Engineer: Much of this site is beta strand, where backbone groups need hydrogen-bond partners and greasy side chains lie close to charged ones. How can a small protein satisfy them all? The target is an Amphi-Trp domain-containing protein from Microbacteriaceae, and we have a 79-residue minibinder.

Target: MPQDDAPVFKSKNDITREELADLFQTLADRASEGDLTLTKGTDQVHLVLPDGCRIELEVSDSPRDGGIERELELEITWKVDEQGAPLEGQTPRRGFTIS

Starting binder: SKKITYYSHPLVLLIKFSDEDLKKLNSKDGKDAKARLELEMYLFEGKIEAEDEEEAEKEMERLRKEFKKKRRAARKAKQ

Analyst: The binder pairs two strands with the target's strands and lays its second helix across a charged face. All structures and binding effects here are computed predictions, not experimental measurements. Each trial mutates the binder and is compared with the reference, the best design so far.

Engineer: What does Val12Ala do? This first-strand valine packs against target Glu73 and Glu75.

Analyst: It is predicted to be severely damaging, leaving no reliable bound arrangement. Valine's branched side chain favors strands, so alanine probably sacrifices both packing and strand stability.

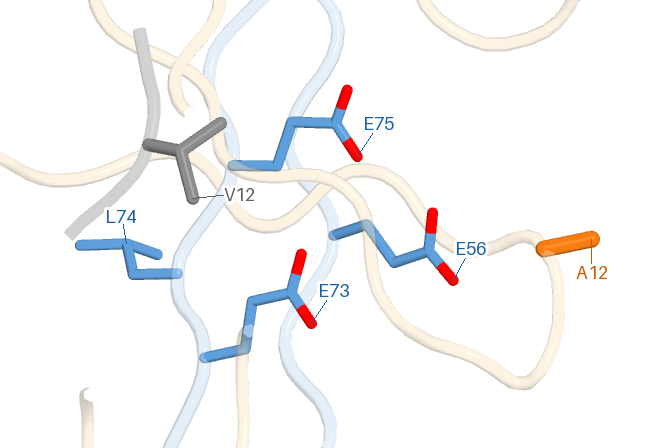
Val12Ala overlaid on the earlier pose near target Glu73 and Glu75, with the old side chain gray, the new one orange and target residues blue. In every panel, a dashed line is a polar contact in that particular model; the text counts only contacts that most of the models share.

Engineer: And Glu45Asp, on the second strand? The glutamate only grazes target Val8.

Analyst: Predicted binding is weaker. Aspartate merely brushes target Met1 and Pro2, and binder Arg64 loses its salt bridge to target Glu75. Aspartate's poor strand propensity may matter, but the local contacts explain little.

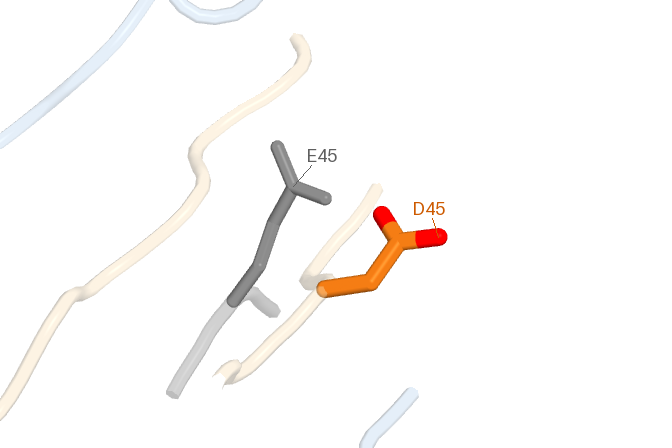
Glu45Asp, with no target residue near enough to draw.

Engineer: Glu57Met/Leu63Val alters the second helix. Glu57 forms a salt bridge with target Lys79, while Leu63 has no lasting contact.

Analyst: The pair makes a poorer predicted binder. Met57 hardly reaches Lys79, though binder Glu53 picks up a bridge to it, and Val63 meets target Pro2. Losing the original charge pair or putting valine in a helix could be responsible.

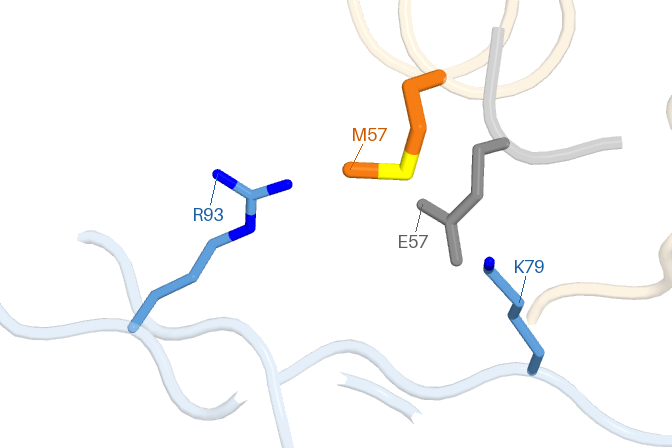
Glu57Met with target Lys79 and Arg93.

Engineer: What about Lys16His/Phe17Arg? Lys16 lies against target Glu69 and Glu71, and Phe17 both packs against target Arg70 and pairs with its backbone.

Analyst: Predicted binding is reduced. His16 takes over the backbone bond, Arg17 makes only glancing contact, and binder Asp19 loses its backbone bond to target Ile68. This end of the strand seems to slip, though neither mutation can be blamed alone.

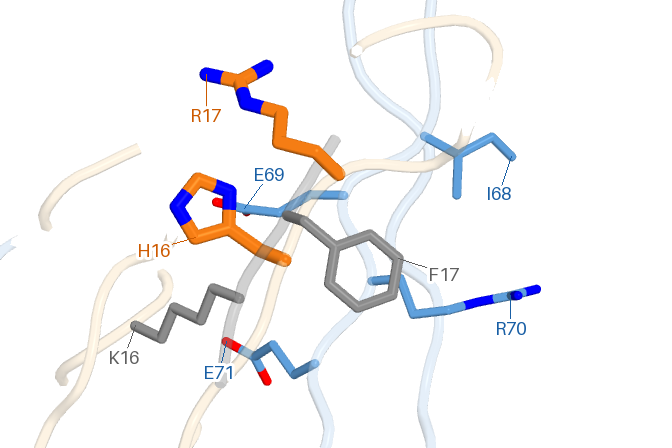
Lys16His/Phe17Arg with target Ile68, Glu69, Arg70 and Glu71.

Engineer: How does Arg64His fare? The arginine bridges to target Glu56 and Glu75, but sits close to target Arg54.

Analyst: It is predicted to be tolerated, without a gain, so the starting design remains the reference. Histidine rests against target Thr77. Relief from repulsion by Arg54 may offset the lost salt bridges.

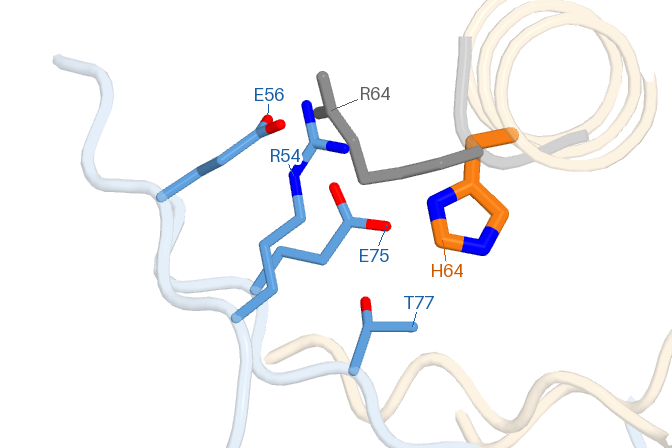
Arg64His with target Arg54, Glu56, Glu75 and Thr77.

Engineer: Gln79Arg changes the binder's C-terminal residue, which has no consistent target contact.

Analyst: Predicted binding is weaker. Arginine finds no steady partner either, so the contacts leave this result unexplained.

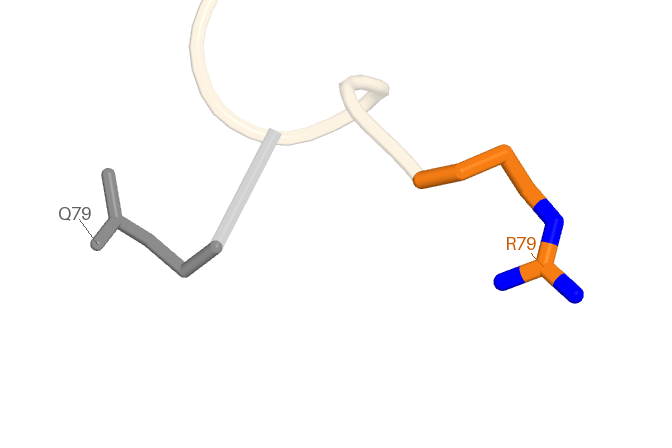
Gln79Arg, with no target residue within drawing range.

Engineer: What of His9Tyr/Leu39Arg? His9 pairs with target Trp78's backbone and touches Trp78 and Val80. Leu39 pairs with target Asn13's backbone and touches target Ile15.

Analyst: This is a better predicted binder and becomes the reference. Both backbone pairings survive. Tyr9 packs against Trp78 but not Val80, while Arg39 keeps the Ile15 contact and adds hydrogen bonds to target Ser11 and Asn13. Its long chain and polar tip plausibly suit these mixed surroundings, but either mutation could supply the gain.

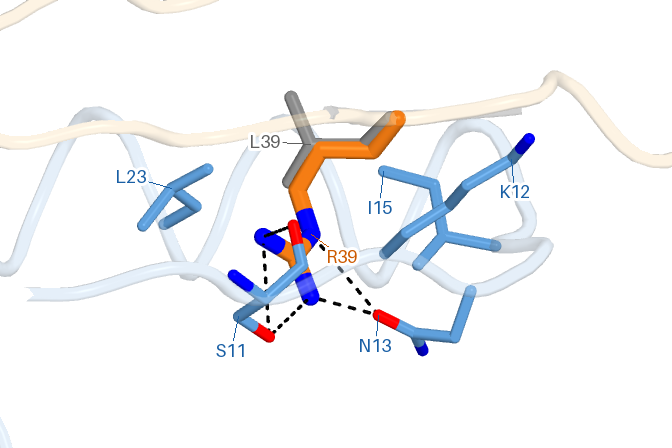
Leu39Arg with target Ser11, Asn13 and Ile15.

Engineer: Then Leu14Gly/Arg39Trp? Leu14 lies against target Glu71 and Glu73, and Arg39 makes those hydrogen bonds.

Analyst: The combination is predicted to be damaging, and the binder shifts. Gly14 scarcely touches the target. Trp39 reaches target Leu23, Leu27 and Leu38, and its backbone partner changes from Asn13 to Ser11. The new hydrophobic packing apparently cannot repay the lost polar bonds, altered strand alignment or glycine's flexibility.

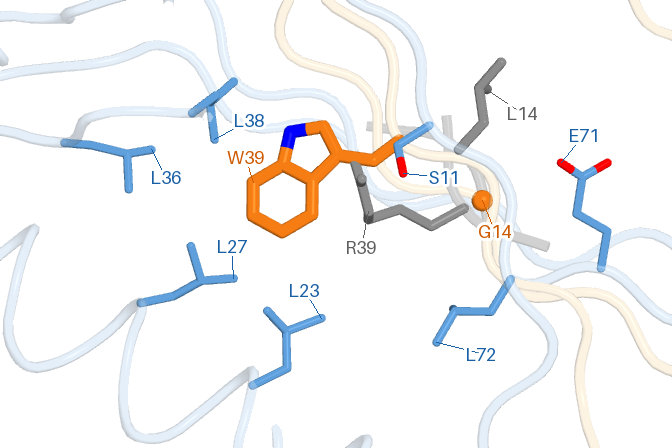
Leu14Gly/Arg39Trp with target Ser11, Leu23, Leu27, Leu38 and Glu71.

Engineer: What happens with Lys16Tyr? The lysine packs against target Glu69 and Glu71.

Analyst: Predicted binding is improved, and the mutation joins the reference. Tyrosine touches the same glutamates, while binder Lys68 gains a salt bridge and binder Arg75 loses one. A strand-favoring ring covering the glutamates' carbon chains may be worth more here than a positive charge.

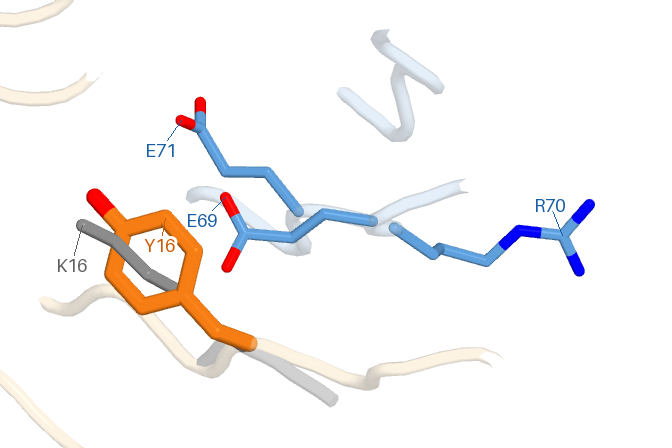
Lys16Tyr with target Glu69, Arg70 and Glu71.

Engineer: And Glu57Tyr? In this reference, the glutamate bridges to both target Arg54 and Lys79.

Analyst: The variant is a poorer predicted binder. Tyrosine packs against Lys79 but replaces neither bridge. Together with the earlier methionine variant, this suggests that negative charge is useful here.

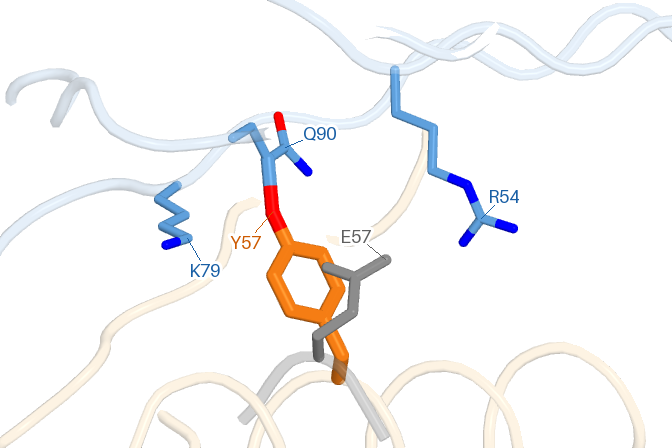
Glu57Tyr with target Arg54, Lys79 and Gln90.

Engineer: Leu14Phe enlarges the side chain that sits against target Glu71 and Glu73.

Analyst: Predicted binding is much weaker. Phenylalanine keeps both neighbors, while farther away binder Glu38 loses its salt bridge to target Lys12. The rigid ring may fit less well than leucine, but the contacts do not account for so large a drop.

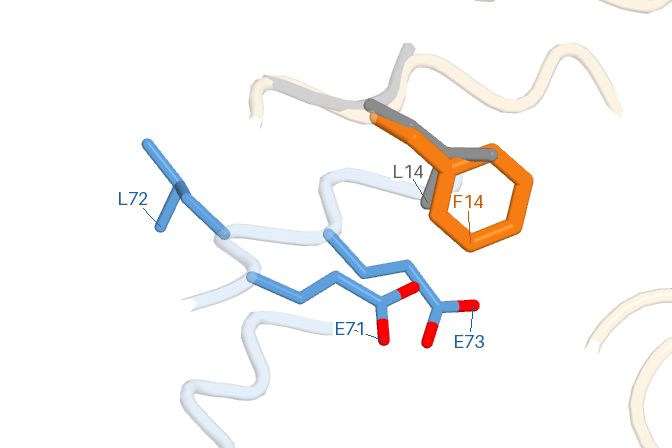
Leu14Phe with target Glu71, Leu72 and Glu73.

Engineer: What follows from Met41Glu? The methionine pairs with the backbone of target Ser11.

Analyst: It is predicted to be highly damaging. Glu41 pairs with target Val8 and Phe9 instead, and lies against target Leu38 and Leu47. The strand appears to slide out of register, and a charge among leucines is probably costly.

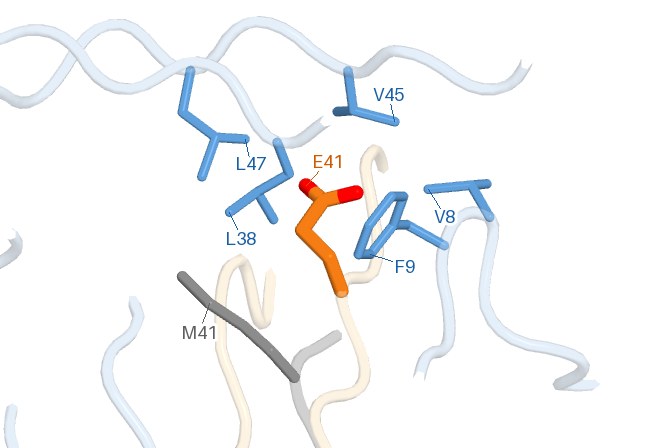
Met41Glu with target Val8, Phe9, Leu38, Val45 and Leu47.

Engineer: And Ser8Thr? The serine only skims target Thr77, Trp78 and Lys79.

Analyst: It is predicted to be advantageous and is carried into the reference. Threonine hydrogen-bonds to Trp78's backbone, and nearby binder Tyr6 gains contact with target Val80. The added methyl group likely steadies the strand and orients the hydroxyl.

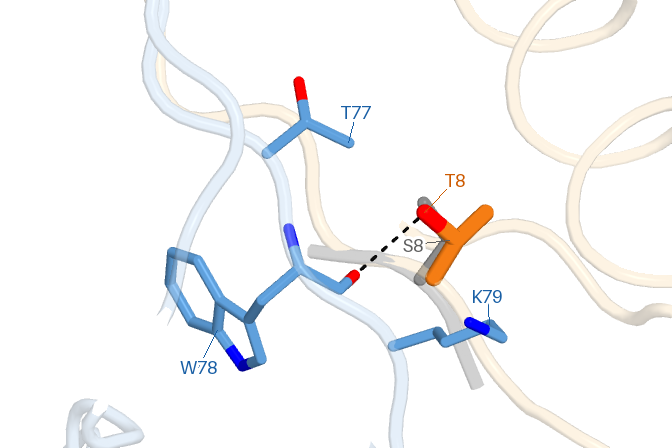
Ser8Thr with target Thr77, Trp78 and Lys79.

Engineer: What about Glu38Asp/Met41Ile? Glu38 bridges to target Lys12, though target Glu69 is close. Met41 pairs with target Ser11 and now touches target Leu38.

Analyst: Predicted binding is sharply reduced. Asp38 touches Lys12 without the salt bridge. Ile41 packs among hydrophobic residues but, like Glu41, pairs with target Val8 and Phe9. Both replacements of methionine thus accompany a register shift, suggesting that hydrophobicity alone is insufficient, although Asp38 may share the blame.

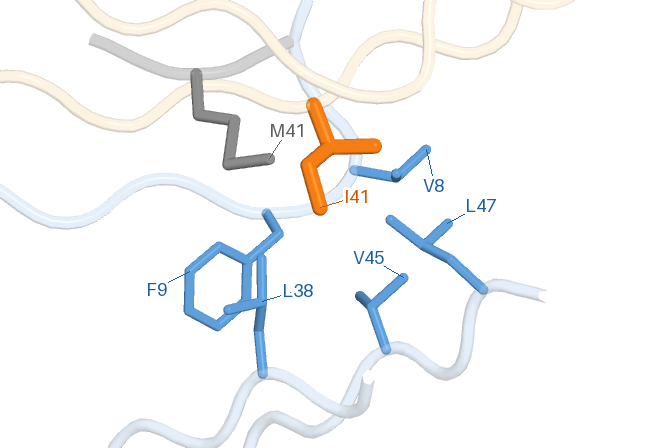
Met41Ile with target Val8, Phe9, Leu38, Val45 and Leu47.

Engineer: Leu11Ala trims a residue that packs against target Trp78 and pairs with target Ile76's backbone.

Analyst: The result is a far poorer predicted binder, with no dependable placement on the target. Alanine can still form backbone bonds, so the lost hydrophobic bulk against the tryptophan is the likely cause.

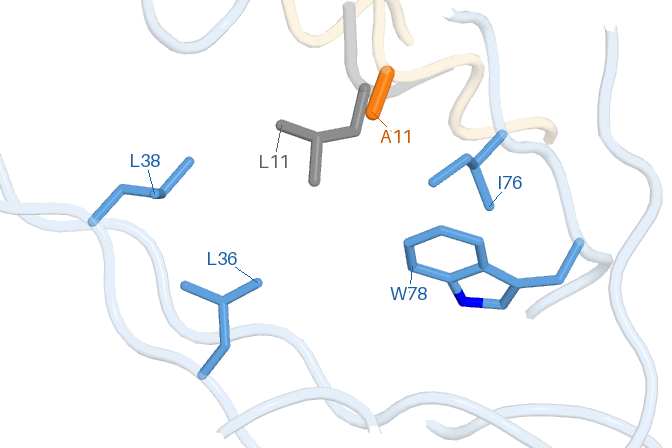
Leu11Ala overlaid with target Leu36, Leu38, Ile76 and Trp78.

Engineer: How about Phe67Arg, in the second helix? The phenylalanine rests on target Asp5.

Analyst: Predicted binding is essentially unchanged, and the reference stays. Arginine forms a salt bridge with target Glu75, but binder Thr8 loses its hydrogen bond and binder Tyr9 its packing with target Trp78. The gains and losses may cancel.

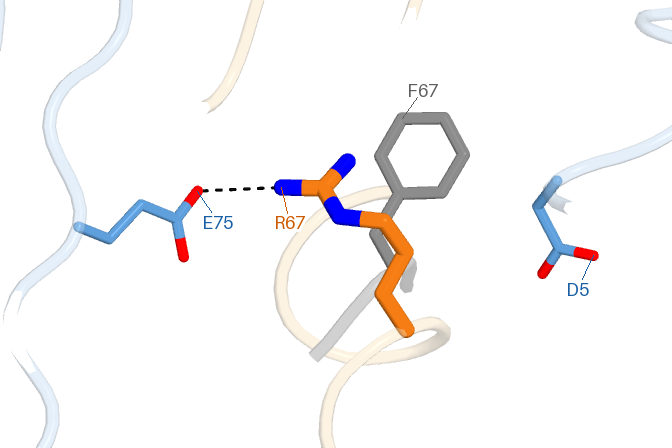
Phe67Arg with target Asp5 and Glu75.

Engineer: Which design is best overall?

Analyst: Ser8Thr/His9Tyr/Lys16Tyr/Leu39Arg, whose interface is modelled confidently and whose predicted binding is much stronger than the starting design's.

Final binder: SKKITYYTYPLVLLIYFSDEDLKKLNSKDGKDAKARLEREMYLFEGKIEAEDEEEAEKEMERLRKEFKKKRRAARKAKQ

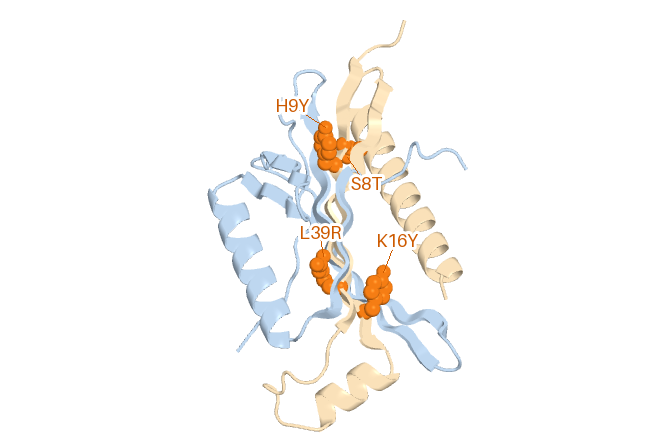
The final complex, with the target pale blue, the binder pale orange and the mutated side chains as orange spheres.

Engineer: What does this target want from a binder?

Analyst: The predictions favor two strands held in register. Binder residues 5 to 19 pair along the target stretch from Glu82 back to Ile68, and residues 37 to 43 from Ile15 back to Val8.

On the binder's first strand, they favor threonine's branched, hydrogen-bonding side chain at 8, leucine's bulk at 11, valine at 12, leucine at 14 and tyrosine's ring at 16. On the second, they favor flexible methionine at 41 and a long, polar arginine at 39, the latter supported only together with Tyr9. In the helix, an acidic residue at 57 suits target Lys79, while 64 and 67 each tolerate a substitution.

They disfavor alanine at 11 or 12, phenylalanine at 14, glutamate at 41 and aspartate at 45. Above all, they argue against gaining side-chain contacts at the expense of the strand pairing.